# Fitting a helical minibinder to a VRR-NUC domain

The surface this binder covered on its target, a VRR-NUC domain-containing protein, was a largely hydrophobic patch where strands met a helix, bordered by loops and a few charged side chains. The 94-residue minibinder lay across it using its first and third helices. All structures and binding changes described here were predicted by computation, not observed in an experiment.

Target sequence: MRESPIEARLSREVKHAGGLCLKWVSPGCTGVMDRIVLLPGGRVIFVELKQPGGRLSERQKWMADALARLGMDVRCLWGKEQVDEFLEEVTRGGIPSA

Starting binder sequence: QSQAEIEESLMRRLEATKLEIGPLTVEVNKILAKAKAPKEARKQLKVAKKIQKDLNKLVKEVKKQAKNPDIINFAIGLRDLLKELIDILKKRAQ

The predicted pose of the binder on its target:
């Protein structure tokens, strides 16, 4: 399955920040592409990438809730703009992380 | 046991495995954040290999019993992710 431009951008920018972007698979999910973002300093963020028109299945909602109850940082990013906002937050001393 | 029941059982077991890999990934990243942590890496490698043994058996069952390709791809994806984490841990356990 070909990696979307949004997925490629996430992986590239995470690597530029000194991190690692791992693929994490969700079954039968239209418009959802799971990633695990590992950043310097021990920060781990579980990312669900959604294309426009994509929907979370009940299984995905259950899994996200289960991970959150374990104390994990779980985020759903809808499209390019939210991915760009996420990257600004986590990869550089952008305004949120000053 | 119907095909639908078999596939639901396989899915629940795969989801449980995915939940185990979540905390393991956190521990791997903590090890990556340290300059040298071979004792911690060896500890987590034991955890990861136990998960791998169970997952490898589950993957075989999935390949034999599942007809839905999404279930098969899910199992393979988890196996590949876990192997990647184990490779990281092996390097740090040295």
């Amino acid at each position: 399955m070909r990696e979307s431009p949004i997925e490629a951008r996430l992986s590239r920018e995470v690597k530029h920040a000194g991190g690692l972007c791992l693929k994490w698979v969700s079954p039968g999910c239209t418009g959802v592409m799971d990633r695990i973002v590992l950043l310097p300093g021990g920060r781990v963020i579980f990312v669900e990438l959604k294309q426009p028109g994509g929907r979370l299945s009940e299984r995905q909602k259950w899994m996200a809730d289960a991970l959150a109850r374990l104390g994990m940082d779980v985020r759903c990013l809808w499209g390019k703009e939210q991915v760009d906002e996420f990257l600004e937050e986590v990869t550089r001393g952008g305004i949120p992380s000053a | 046991q119907s095909q639908a029941e078999i596939e639901e059982s396989l899915m629940r077991r795969l989801e449980a495995t995915k939940l185990e890999i979540g905390p393991l990934t956190v521990e791997v990243n903590k090890i990556l954040a340290k300059a040298k942590a071979p004792k911690e890496a060896r500890k987590q490698l034991k955890v990861a290999k136990k998960i791998q043994k169970d997952l490898n058996k589950l993957v075989k069952e999935v390949k034999k019993q599942a007809k839905n390709p999404d279930i098969i791809n899910f199992a393979i994806g988890l196996r590949d992710l876990l192997k990647e984490l184990i490779d990281i841990l092996k390097k740090r356990a040295q």

Each candidate added substitutions to the incumbent, the best design so far, which initially was the starting binder.

## Helix 1 across the hydrophobic patch

The first candidate, Gly22Ile with Pro23Val and Asn29Trp, was predicted to bind far worse. Binder Gly22 had grazed target Trp24, Phe46 and Met72, Pro23 had rested on target Leu70 and Met72, and Asn29 had hydrogen-bonded to the target backbone at Leu39 and Arg43. No reliable bound arrangement emerged, perhaps because the added bulk did not fit.

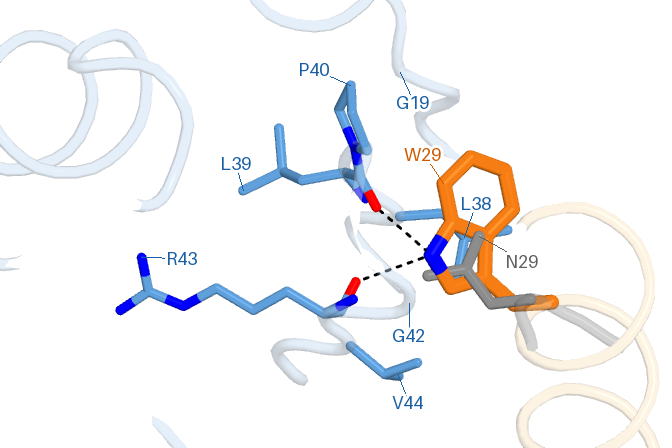
Asn29Trp, with the old side chain in gray, the new one in orange, and target residues including Leu38 and Val44 in blue. Here and below, any dashes link polar atoms that lie close in one sampled model; the description keeps to bonds found in a majority of the models.

Leu19Asp with Leu32Lys was strongly disfavored by the calculation. Binder Leu19 had nestled among target Trp62, Met63, Ala66, Leu67 and Leu70, whereas Leu32 only brushed target Leu38. The complex could not be modelled confidently, but burying a carboxylate among nonpolar groups is costly, making Asp19 the likelier cause.

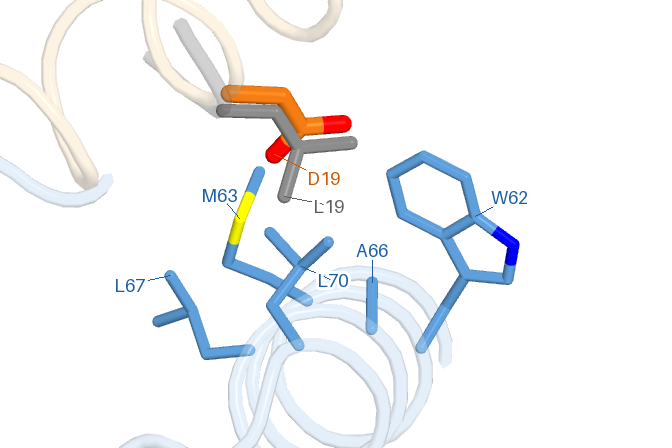
Leu19Asp, overlaid on the earlier pose beside target Trp62, Met63 and Leu67.

Together, Glu8Gln, Lys18Leu and Leu81Trp were expected to hurt badly. They removed the charges behind the salt bridges from binder Glu8 to target Arg59 and from binder Lys18 to target Asp34, and enlarged a side chain facing target Leu22 and Trp24. Any of these could explain why the binder's placement became uncertain.

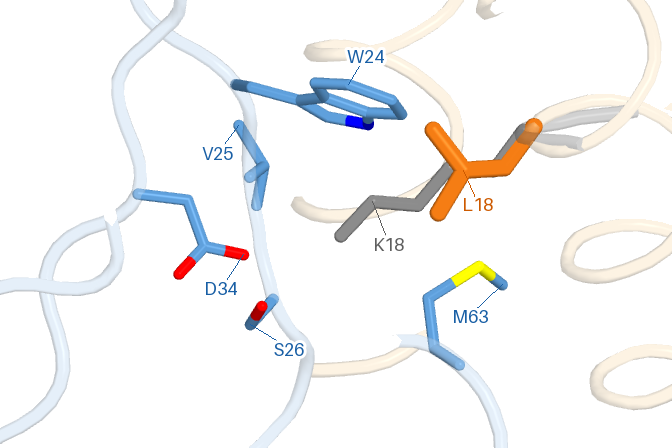
Lys18Leu, superimposed on the earlier pose near target Trp24, Asp34 and Met63.

Predicted binding fell sharply with Lys18His, Asn29Tyr and Asp70Tyr. Rings replaced the binder side chains that had hydrogen-bonded to the target backbone, as well as the small acid beside target Gly28. There was no trustworthy structure to show which mattered.

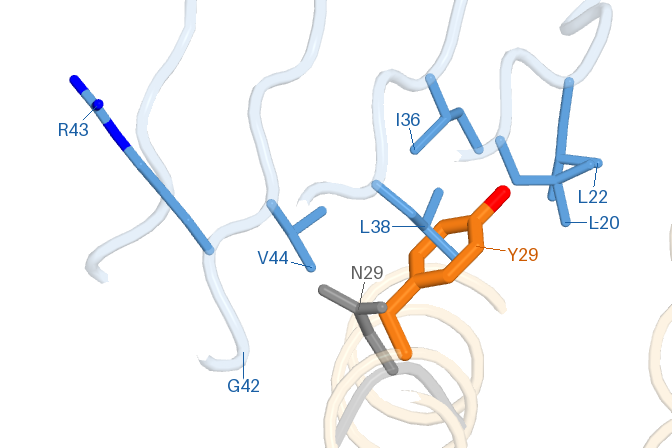
Asn29Tyr, laid onto the earlier pose by target Leu38, Gly42 and Val44.

Lys18Tyr, Leu19Met and Pro23Leu gave a candidate predicted to bind worse. Binder Tyr18 reached target Leu67 but gave up lysine's bonds to Asp34 and the Val25 backbone. Met19 held only target Ala66 and Leu70, while Leu23 kept proline's partners. The new packing apparently did not repay the losses.

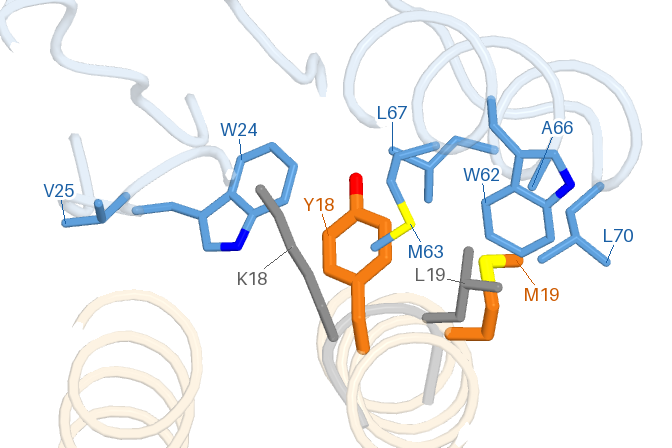
Lys18Tyr and Leu19Met against target Trp24, Met63, Ala66 and Leu70.

## Helix 3 and the target's strands

The calculation heavily disfavored Gly22Val, Phe74Val, Leu78Trp and Leu81Gln in combination. On helix 3, Phe74 had covered target Pro27, Leu78 had skimmed target Trp24, and Leu81 had lain against target Leu22 and Trp24. Lost hydrophobic contact and crowding were both plausible causes, though no dependable complex was obtained.

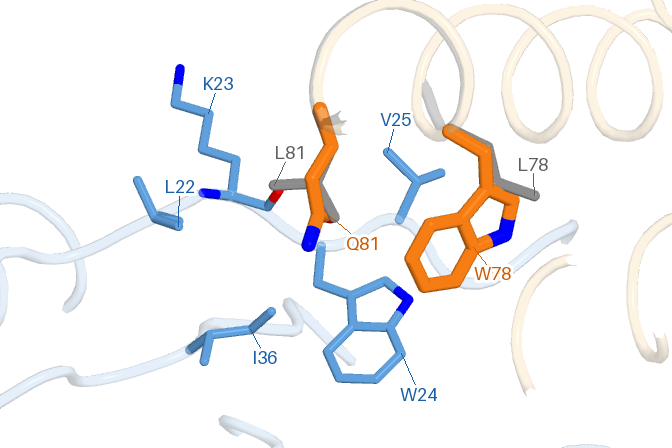
Leu81Gln and Leu78Trp, overlaid on the earlier pose near target Leu22, Trp24 and Ile36.

Asn29Gly with Ala35Pro was predicted to bind better, and this candidate became the incumbent. Binder Gly29 surrendered asparagine's hydrogen bonds and most of its packing, and Thr25 left target Leu38, but binder Ala33 now met target Gly41. Removing a side chain may have let this end of helix 1 settle closer. Pro35, in a binder loop, made no lasting target contact, although it could have helped indirectly.

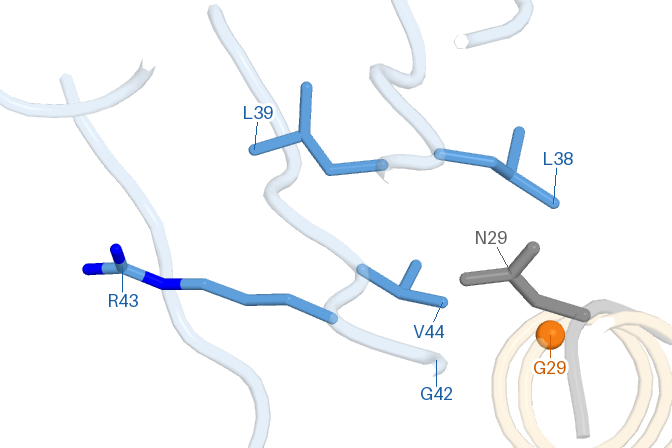
Asn29Gly opposite target Leu38, Gly42 and Val44.

## Helix 1 between the target's helix and strands

Arg12Trp with Leu19Met was expected to hurt considerably. Binder Trp12 gained contact with target Trp62, but Met19 kept only Met63 and Ala66 of leucine's target partners. The salt bridge from binder Glu15 to target Arg59 vanished too, as did binder Asp70's contact with target Gly28, suggesting a wider disturbance.

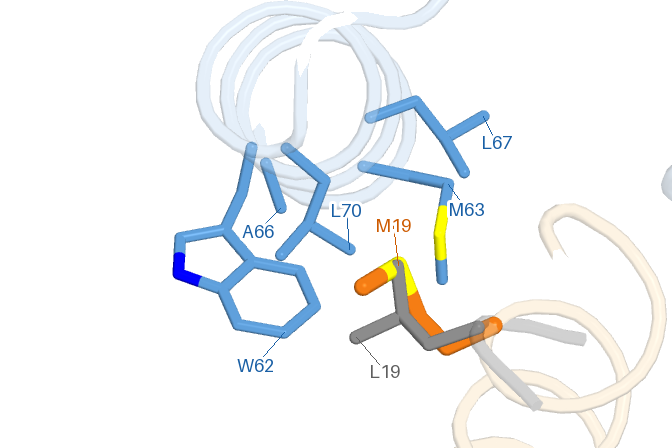
Leu19Met beside target Trp62, Met63, Ala66 and Leu67.

Pairing Gly22Ala with the reversal Gly29Asn led to far worse predicted binding. Binder Ala22 touched target Phe46 and Asn29 recovered its hydrogen bonds, yet Ala33 lost target Gly41. Close seating of the helix end may have been worth more than those bonds, though neither substitution was tested alone.

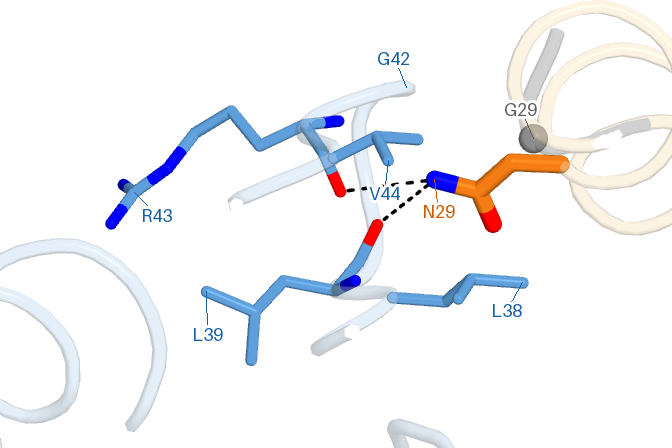
Gly29Asn near target Leu38, Leu39 and Arg43.

## Around target Trp24 and the adjoining loop

Lys18Gln, Asp70Glu and Phe74Met were favored by the calculation, and all were carried forward. Binder Gln18 stayed against target Trp24 and Met63 without the salt bridge to Asp34. The longer Glu70 reached target Thr30 as well as Gly28, and Met74 still covered target Pro27, while binder Leu81 slipped off target Trp24. These mixed changes did not clearly explain the gain.

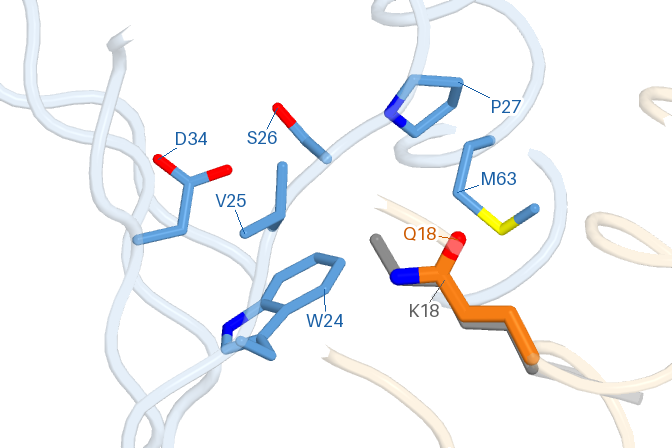
Lys18Gln with target Trp24, Asp34 and Met63.

A candidate bearing Met11Trp, Gln18Met and Thr25Tyr was predicted to bind much worse. Binder Met11 had lain on target Pro27 and Arg59, and Thr25 on target Ile36 and Phe46. Its placement was unreliable, so crowding by tyrosine or the loss of glutamine's polar tip remained only possibilities.

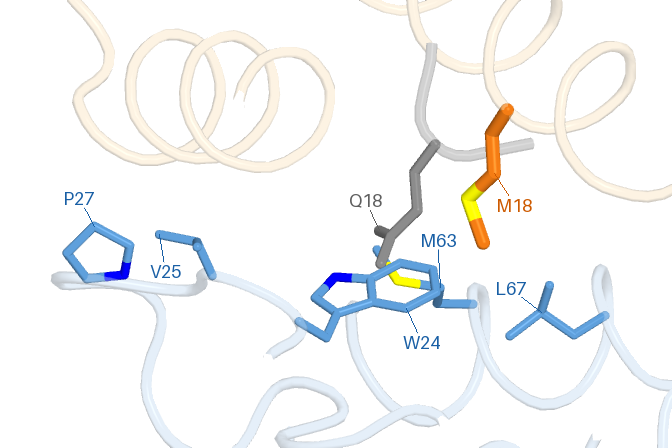
Gln18Met near target Trp24, Met63 and Leu67.

Gln18Tyr plus Glu70Tyr was strongly disfavored in the prediction. Binder Tyr18 again added contact with target Leu67, but Tyr70 let go of target Gly28 and Thr30 and merely grazed Ser26 and Cys29. A rigid ring may have suited that loop less well than an acidic side chain.

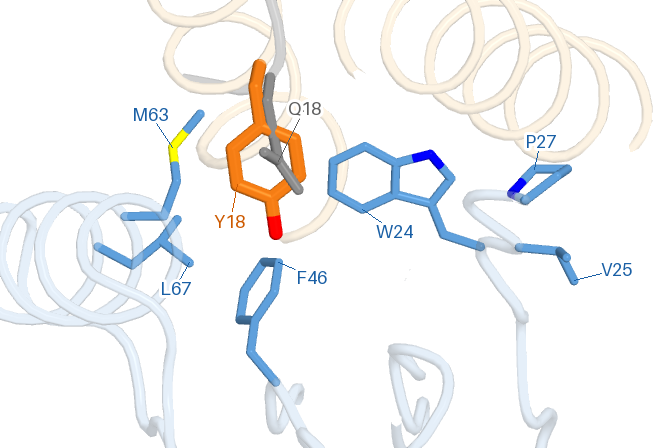
Gln18Tyr among target Trp24, Phe46, Met63 and Leu67.

## From target Phe46 to the Arg59 helix

Ser9Arg, Arg12Lys, Gly22Ala and Arg92Lys were together expected to help, and they entered the incumbent. Binder Ala22 set its methyl group against target Phe46 and Met72, which glycine had hardly reached. Arg9 and Lys92 had no persistent target partners, Lys12 sat near the like-charged target Arg59, and Glu70 lost target Thr30. Filling a small hollow was the most visible explanation, but alanine had earlier lost alongside Asn29, so any benefit seemed to depend on context.

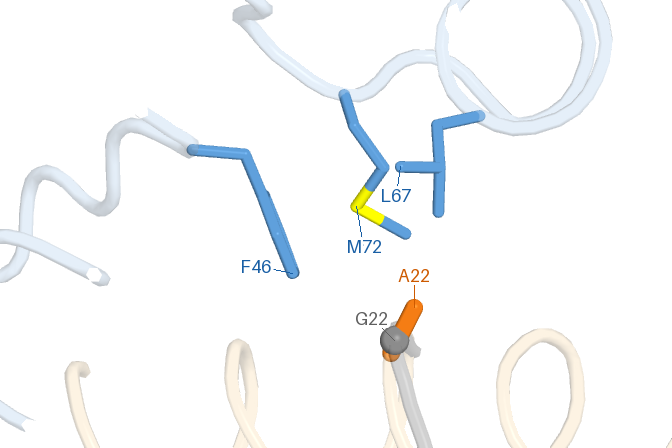
Gly22Ala facing target Phe46, Leu67 and Met72.

With Glu8His and Leu19Gln, predicted binding was far worse. Binder His8 did not replace the salt bridge to target Arg59, and polar Gln19 only skimmed the helix where leucine had packed. Binder Ala22 and Glu84 also lost target Met72 and Leu22, respectively, consistent with a general loosening.

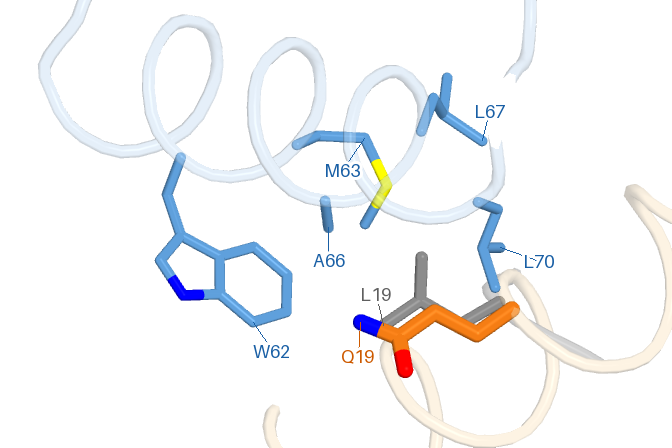
Leu19Gln alongside target Trp62, Ala66 and Leu70.

Gln18Trp, Ala22Val, Gly29Gln and Glu70His were expected to hurt severely. The substitutions on helix 1 all added bulk facing the target, which may have held the helix off the surface. The modelling found no convincing bound position.

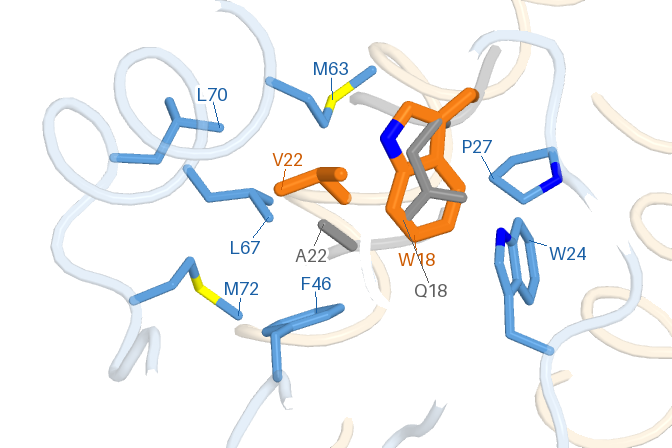
Gln18Trp and Ala22Val near target Trp24, Phe46 and Met72.

The calculation strongly disfavored Glu15Tyr with Glu70Ser. Binder Tyr15 spread over target Pro27, Arg59, Trp62 and Met63 but could not form glutamate's salt bridge. The short Ser70 scarcely reached the target loop, and binder Ala22 lost target Met72. Broader packing seemed a poor exchange for the acids.

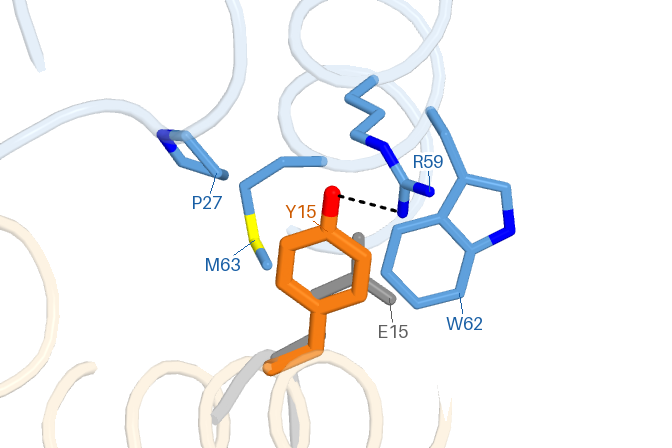
Glu15Tyr against target Pro27, Arg59, Trp62 and Met63.

Glu15Gln, Glu70His and Glu84Asp produced a candidate predicted to bind far worse. Glutamine kept binder Glu15's size but removed the charge that paired with target Arg59, again suggesting that this charge mattered. However, the other substitutions altered the partners of target Gly28 and Leu22, and the structure was too uncertain to separate the effects.

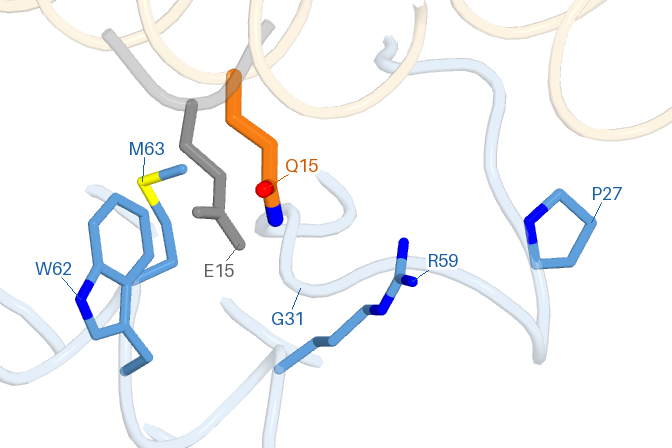
Glu15Gln beside target Arg59, Trp62 and Met63.

Met11Trp, Leu19Ile and Asn73Gly left predicted binding about the same, and the incumbent stayed. Binder Trp11 kept methionine's partners, Ile19 shifted onto target Trp62 and Met63, and position 73 remained peripheral. Binder Thr25 gained target Phe46, possibly offsetting isoleucine's narrower coverage.

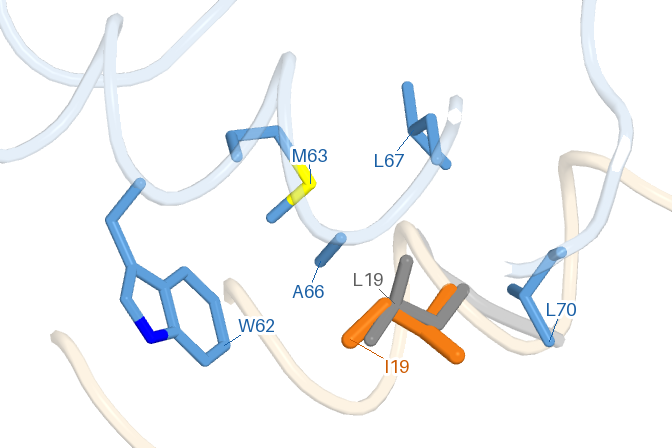
Leu19Ile with target Trp62, Met63, Ala66 and Leu70.

Glu8Val with Gly29Tyr was expected to hurt greatly. Valine could not keep the binder's salt bridge to target Arg59, and tyrosine put a large ring where glycine had lain near target Leu38, Gly42 and Val44. Either might explain the lack of a credible complex.

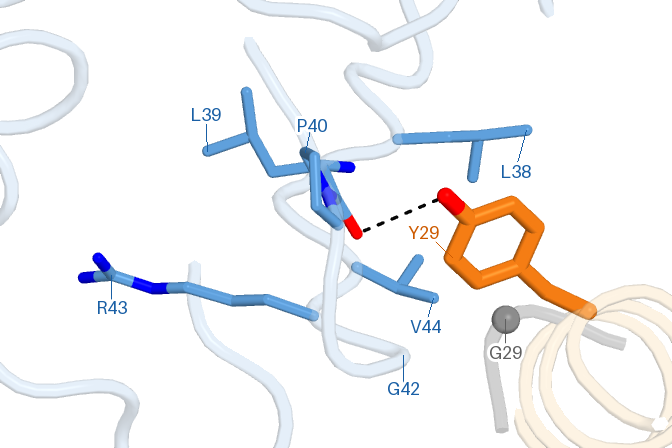
Gly29Tyr by target Leu38, Gly42 and Val44.

## The interface as a whole

The best design carried Ser9Arg, Arg12Lys, Lys18Gln, Gly22Ala, Asn29Gly, Ala35Pro, Asp70Glu, Phe74Met and Arg92Lys. It was predicted to bind far better than the start, with a confidently modelled interface.

Final binder sequence: QSQAEIEERLMKRLEATQLEIAPLTVEVGKILAKPKAPKEARKQLKVAKKIQKDLNKLVKEVKKQAKNPEIINMAIGLRDLLKELIDILKKKAQ

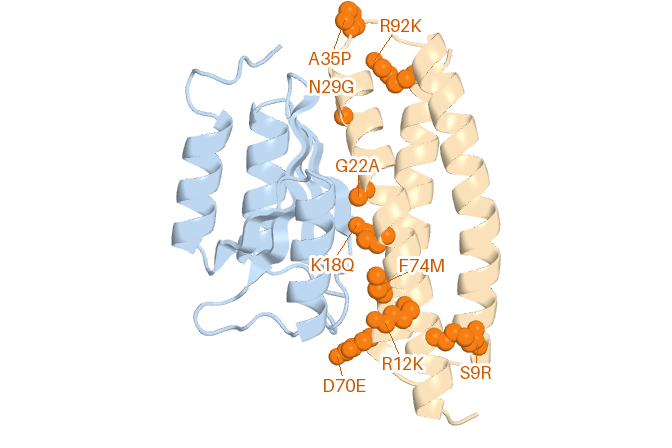
The final complex, with the target in pale blue, the binder in pale orange, and side chains that differ from the start as orange spheres.

Because substitutions always came in groups, the preferences at single positions are inferences. The predictions favored a hydrophobic center on binder helix 1, with leucine or perhaps isoleucine at 19 against the target helix, and Pro23, Thr25 and Val26 extending the contact toward target Met72, Ile36 and Val44. They favored small residues where the helix ran close, namely alanine at 22 together with glycine at 29.

Around that center, they favored glutamates at binder positions 8 and 15 for target Arg59, and glutamine at 18 against target Trp24 and Met63. Nonpolar side chains at binder positions 11 and 74 covered target Pro27, an acid at 70 met the same loop, and binder Leu81 and Glu84 rested on target Leu22.

The predictions argued against combinations that removed the charge at binder position 8 or 15, put a polar residue or methionine at 19, placed rings at 18 or 70, went beyond alanine at 22, or added bulk at 29.